# Reading a nanobody interface, edit by edit

The target is a bacterial DUF1858 domain-containing protein: MQEPGETQPETSGTNKVNITKEMTTGEVTEKYPATREVFSKHFGKSCFDCPAFGTEDVNLACMMHNTDVEMFVSELIEAAQKELDSKAS

The starting binder is a nanobody (VHH): QVQLQESGGGLVQAGGSLRLSCAASGSTSNILAMGWYRQAPGKEREFVATILIRGNTDYADSVKGRFTISRDNAKNTVYLQMNSLKPEDTAVYYCAVYSPLGPGSPDYYRYWGQGTQVTVSS

In silico complex, binder last:
Amino acid sequence: MQEPGETQPETSGTNKVNITKEMTTGEVTEKYPATREVFSKHFGKSCFDCPAFGTEDVNLACMMHNTDVEMFVSELIEAAQKELDSKAS
Amino acid sequence: QVQLQESGGGLVQAGGSLRLSCAASGSTSNILAMGWYRQAPGKEREFVATILIRGNTDYADSVKGRFTISRDNAKNTVYLQMNSLKPEDTAVYYCAVYSPLGPGSPDYYRYWGQGTQVTVSS
């Protein structure tokens, strides 16, 4: 007798943030709008007006802006998680 | 495998202009971005401007409207036109280029030039 997890993978991780350095800056900010403040803090207030924004992955963007990628991704996750937590309350 | 040579630095009075050049040689076929950075004494090297192979540009807030990055595709050369110079722009300016570690790789090499001194007197 088999007990299938009902397989709707609405796993408990449904509010879990998924941000990696391989995602593009556009993918991150579209999925997690709160991360825009992190981009402005580290890349400059007008970064969203730059033609390059949204097209390069987070890793390259950090390299080009002399920003530590591990620190930056953790700030992105923190901002995204804070937004998700506030919506759940 | 990429060698970079900056030129065009020097001494200029505030309000003046300089044009920096950086020529890339060696294994240049996979360069996908080029940029300029600067380091003032006692400070960390900071971002100034980048240009992607497709022409998209990005600038530090402190230089927008005064500096223009451009490139010559045929020569693998990047330029930085610096106008309305201020004493705060005094620094060693470094060229950088970026290439992927391999086809489709999300990781990158960065190559640095030796630097060129820009001094802006008040």

Every structure and outcome here comes from computation, with nothing measured experimentally. Numbering runs sequentially along each chain, without an antibody numbering scheme.

The site centers on the target's helical L60, M63, M64 and H65, with loop residues such as K21, E22, A52, D57 and N66 nearby. The binder engages it through CDR2, CDR3 and framework residues including Y37, F47 and D61. Each variant is built on and compared with the current lead, initially the starting design.

## 1. L52I

Q: What does L52I do in the binder's CDR2?

A: It ranks worse and is dropped. Leucine packs against the target's A52 and M64, whereas the isoleucine variant yields no reliable pose. Branching nearer the backbone may fit poorly, but there are no contacts to check that against.

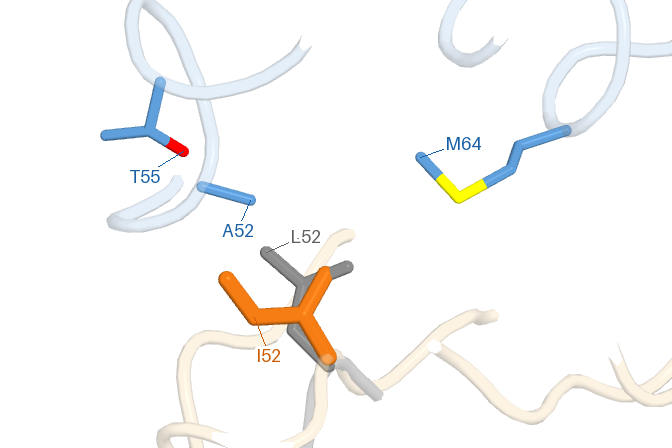
L52I near target A52, T55 and M64, with the old side chain gray, the new one orange and target residues blue. Each close-up shows one of several predicted models, with close polar atoms joined by dashes; some don't hold up in repeat predictions, and the text doesn't count them.

## 2. Y98F/P106S

Q: How does Y98F/P106S fare in CDR3?

A: The pair is predicted to be beneficial and becomes the current lead. F98, lacking tyrosine's hydroxyl, still lies against the target's L60, M63 and M64. S106 keeps proline's contact with target E22 and backbone hydrogen bond to N59. Elsewhere, binder K64 gains a salt bridge to target D49. A less polar ring may suit the hydrophobic patch, but neither edit can be credited alone.

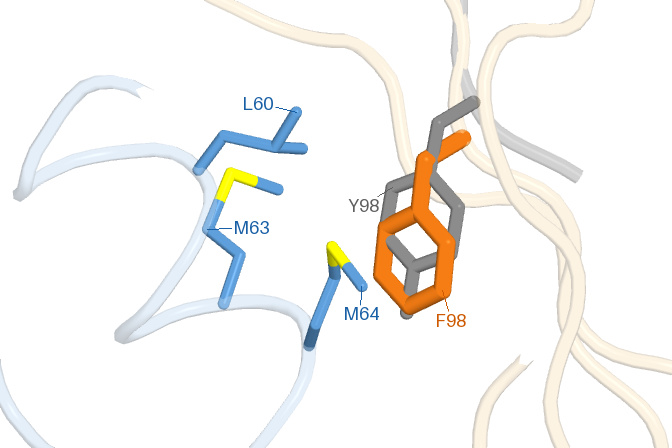
Y98F beside target L60, M63 and M64.

## 3. L52H/Y59S

Q: What follows from L52H/Y59S in CDR2?

A: The predicted effect is neutral, so the lead stays. In this lead, L52 touches the target's E56 and M64; histidine retains only E56. Binder Y59 merely grazes target S46, and serine makes no lasting contact. Binder L32 gains packing on target L60 while the bridge to D49 disappears, so gains may offset losses.

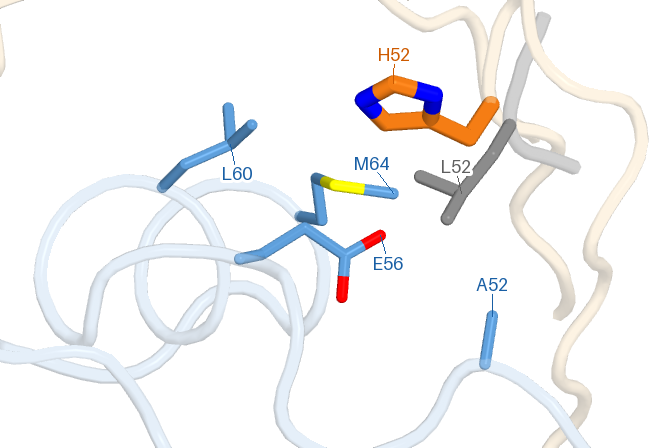
L52H among target A52, E56, L60 and M64.

## 4. Y109E

Q: What happens when Y109E puts an acid in CDR3?

A: It is predicted to be tolerated, and the lead is unchanged. Tyrosine and glutamate both only brush the target's M63, which probably explains why such different chemistry matters so little.

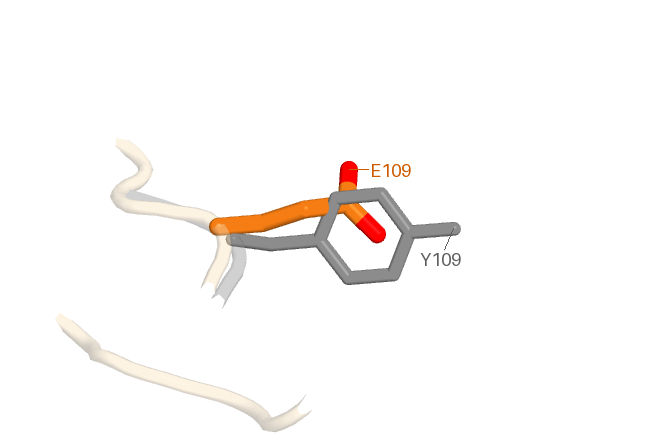
Y109E, with no target residue close enough to be drawn.

## 5. Y108R

Q: And Y108R, one position earlier?

A: This variant ranks worse and is set aside. Y108 hydrogen-bonds to the target's D57 and packs against D57, L60 and M63. Arginine forms a salt bridge with D57 and still touches L60 and M63, but binder A33 leaves target M64 and the bridge to D49 is lost. Complementary charge apparently cannot replace the fit of tyrosine's ring and hydroxyl.

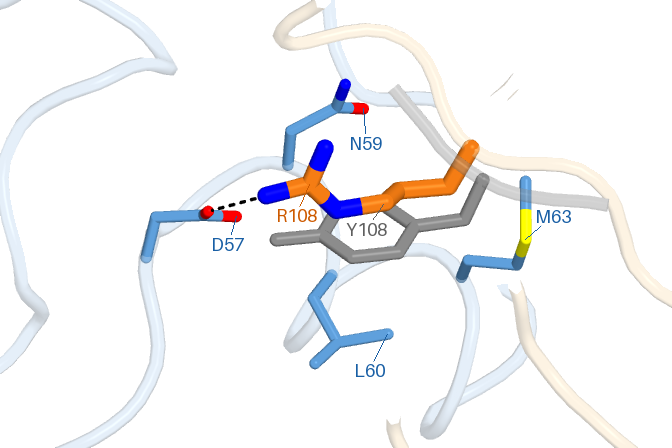
Y108R with target D57, N59, L60 and M63.

## 6. F98I/D107E

Q: Where does F98I/D107E leave the design?

A: It ranks better and takes over as the current lead. I98 keeps the target's M63 and M64 while releasing L60. In the previous lead, D107 hydrogen-bonds to target N59; the longer E107 instead forms a salt bridge with K21, despite lying near the like-charged E22. Binder Y108 also gains packing on N59. The charge pair may help, though the edits' shares cannot be separated.

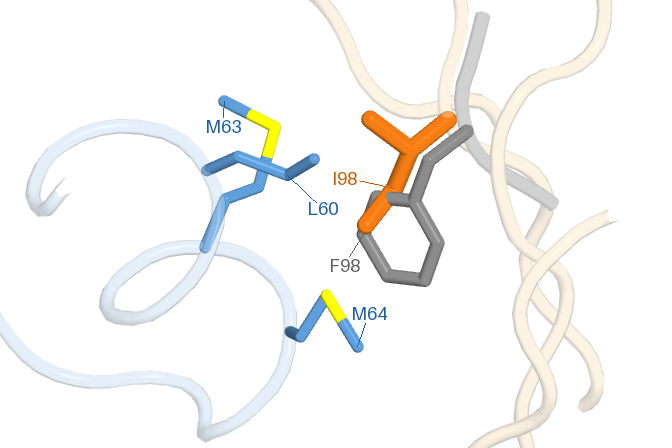
F98I against target L60, M63 and M64.

## 7. S106N/Y109F

Q: What is the effect of S106N/Y109F?

A: The ranking is about the same, and neither edit is kept. N106 preserves the backbone hydrogen bond to target N59, adding contact with E22 and a hydrogen bond to D57. F109, like tyrosine, hardly reaches target M63. Extra contacts do not necessarily improve a prediction.

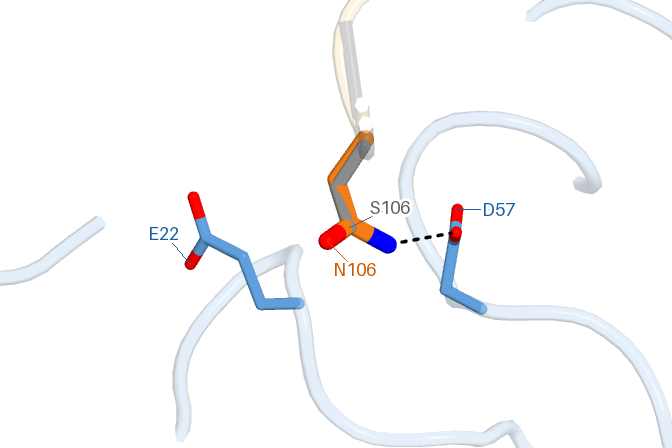
S106N near target E22 and D57.

## 8. S106F/Y108F

Q: How about two phenylalanines, S106F/Y108F?

A: The pair is predicted to be strongly damaging and is discarded. F106 retains the backbone bond to target N59 and settles against E22 and D57. F108 still packs on N59, L60 and M63 but loses D57, having no hydroxyl to offer it. Either that loss or a nonpolar ring beside the target's acids could be responsible.

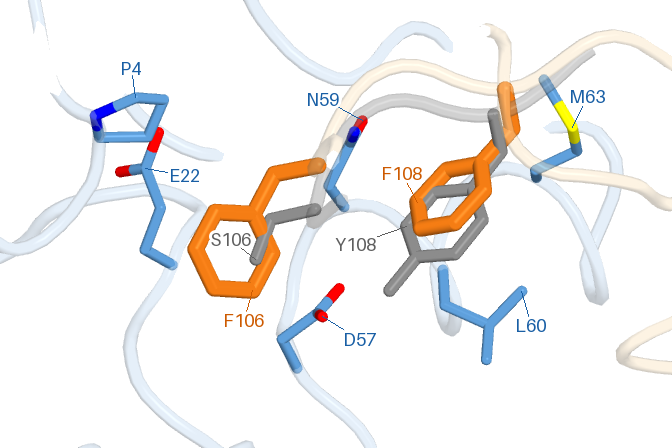
S106F/Y108F with target E22, D57, N59, L60 and M63.

## 9. A33M/E107Y

Q: What comes of A33M/E107Y, spanning CDR1 and CDR3?

A: It ranks far worse, so the lead stands. M33 touches the target's M64, as alanine does. Y107 packs on target K21 and hydrogen-bonds to E22, but gives up the salt bridge; binder K64 also loses its bridge to D49. Lost charge pairing is a plausible cause, as is extra bulk at binder position 33.

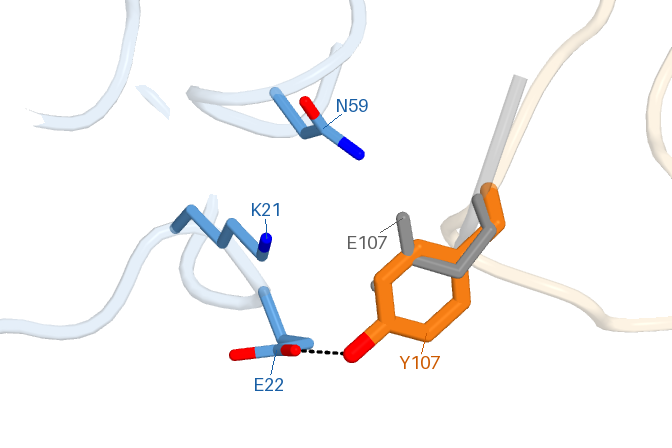
E107Y beside target K21, E22 and N59.

## 10. Y108I

Q: What does the aliphatic swap Y108I do?

A: It is predicted to be deleterious and is not kept. Isoleucine maintains packing on the target's N59, L60 and M63 but loses D57, and neighboring binder E107 loses its bridge to target K21. Hydrophobic contact alone seems insufficient here.

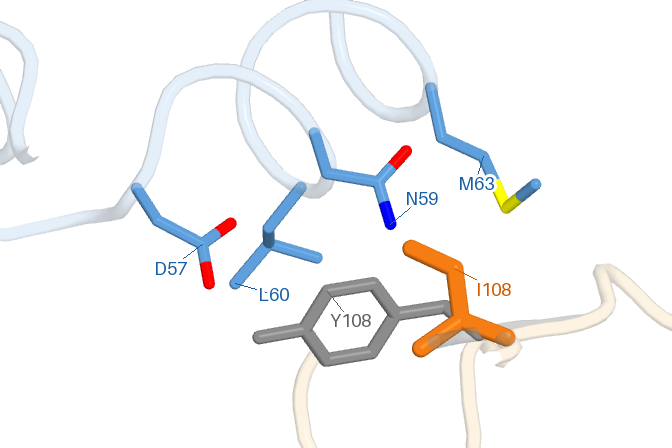
Y108I near target D57, N59, L60 and M63.

## 11. Y108D

Q: How does Y108D compare?

A: It ranks far worse and is dropped. No dependable pose emerges, so the explanation rests on chemistry: a short acid would probably repel the target's D57 and cover L60 and M63 poorly.

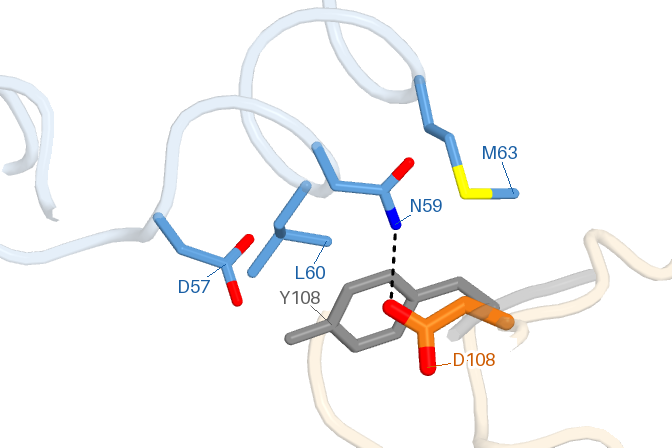
Y108D with target D57, N59, L60 and M63.

## 12. I98L/Y109I

Q: What results from I98L/Y109I?

A: The prediction is strongly deleterious, leaving the lead in place. L98 adds the target's L60 to its contacts with M63 and M64, while I109 remains marginal to M63. Binder R110 loses its packing on M63. These modest shifts do not explain so large a drop, nor show which edit causes it.

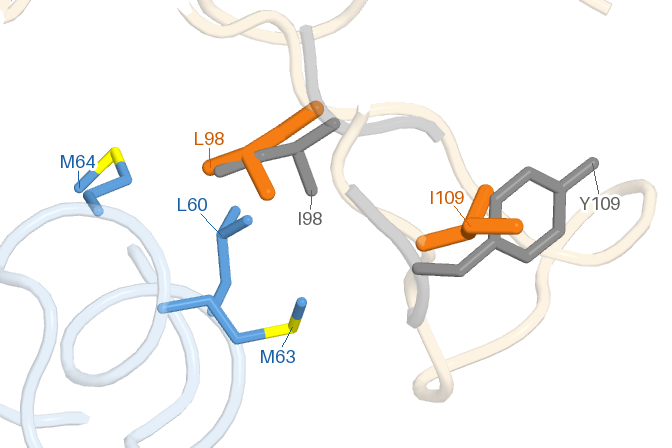
I98L/Y109I near target L60, M63 and M64.

## 13. I98M/E107G

Q: How is I98M/E107G received?

A: It ranks worse and goes no further. M98 spans the target's L60, M63 and M64. G107 only skims target N59, forfeiting the bridge to K21, and the bridge to D49 goes too. Lost charge pairing or a more flexible loop may contribute, but methionine cannot be ruled out.

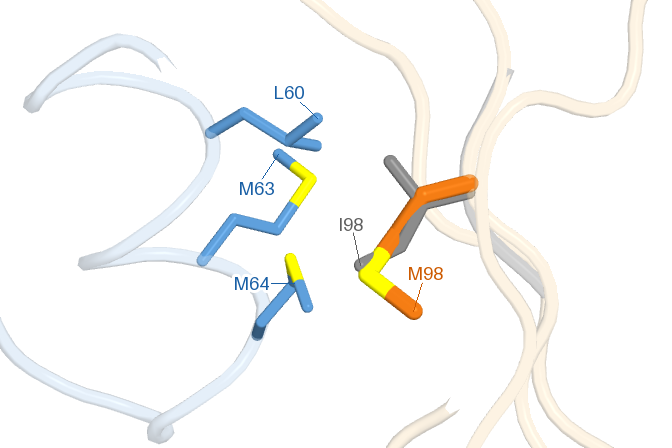
I98M against target L60, M63 and M64.

## 14. Y108F

Q: What does Y108F do on its own?

A: It is predicted to be highly damaging, and tyrosine stays. The ring still contacts the target's N59, L60 and M63, but the hydrogen bond and packing with D57 vanish, as does binder A33's contact with target M64. Since only a hydroxyl is removed, that group appears important. Its loss could suffice to explain variant 8, although the contacts do not say why phenylalanine costs more than isoleucine.

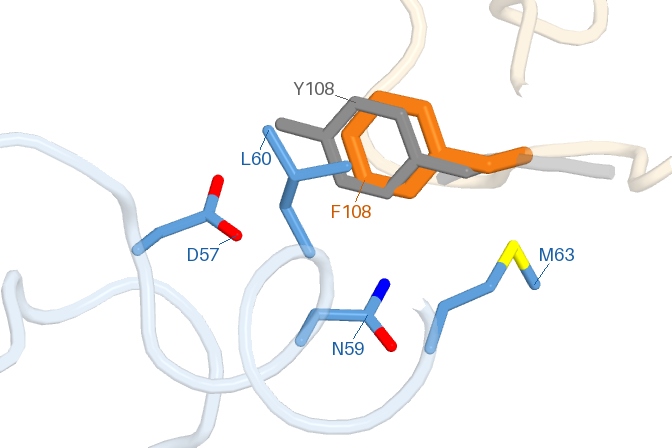
Y108F beside target D57, N59, L60 and M63.

## 15. L52R

Q: Back in CDR2, what does L52R bring?

A: It is predicted to be advantageous and becomes the current lead. Arginine preserves leucine's packing on the target's M64 and adds a salt bridge to target E56. Binder N56 also gains contact with target P51. A long side chain with a charged tip seems able to serve both the methionine and the acid, whereas histidine in variant 3 loses M64.

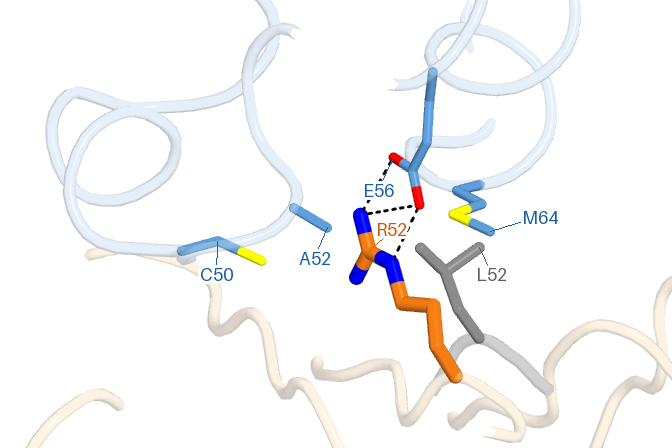
L52R among target C50, A52, E56 and M64.

## 16. L32V/R52Q

Q: What does L32V/R52Q change?

A: The variant ranks worse and is not adopted. V32 still touches the target's L60. Q52 keeps target M64 but loses the bridge to E56, and binder contacts with target C50 and P51 lapse. This fits a role for arginine's charge, though valine may share the cost.

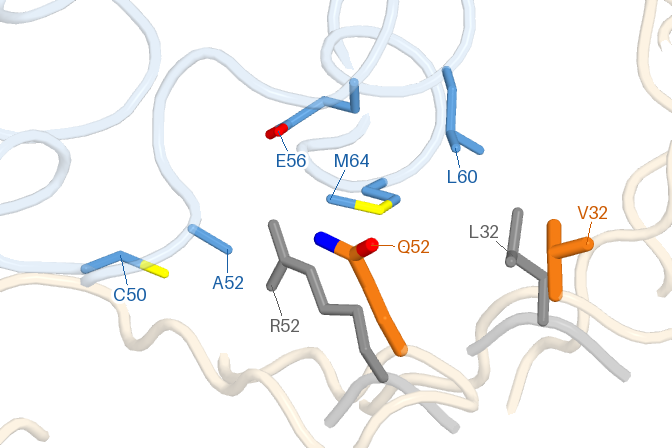
L32V/R52Q with target C50, A52, E56, L60 and M64.

## What the predictions favor

The best design overall is variant 15, carrying L52R/Y98I/P106S/D107E. It ranks far better than the start and has a confidently modelled interface.

Its sequence is: QVQLQESGGGLVQAGGSLRLSCAASGSTSNILAMGWYRQAPGKEREFVATIRIRGNTDYADSVKGRFTISRDNAKNTVYLQMNSLKPEDTAVYYCAVISPLGPGSSEYYRYWGQGTQVTVSS

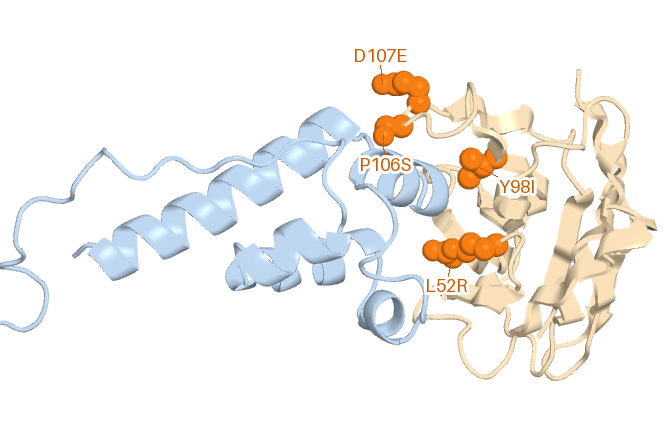
The final complex, with the target pale blue, the binder pale orange and side chains that differ from the start as orange spheres.

The predictions favor hydrophobic cover for the target's L60, M63 and M64, edged with matched polar groups. On the binder, that means tyrosine at 108, packing while hydrogen-bonding to target D57; arginine at 52, reaching target E56 and M64; and glutamate at 107, pairing with target K21. Isoleucine serves at 98, though it is never tested alone. Position 106 bonds to target N59 through its backbone, and peripheral 109 tolerates glutamate.

Binder Y37, R45, F47, D58 and R110 hold the target's M63 to N66 stretch, while binder D61 and K64 engage target S46 and D49, respectively. None of these is edited, so their preferences are unknown.

The predictions argue against replacing Y108, especially with phenylalanine or aspartate, and against isoleucine at 52. Paired edits that remove the charge at 52 or 107, or put leucine or methionine at 98, also rank worse and are best avoided.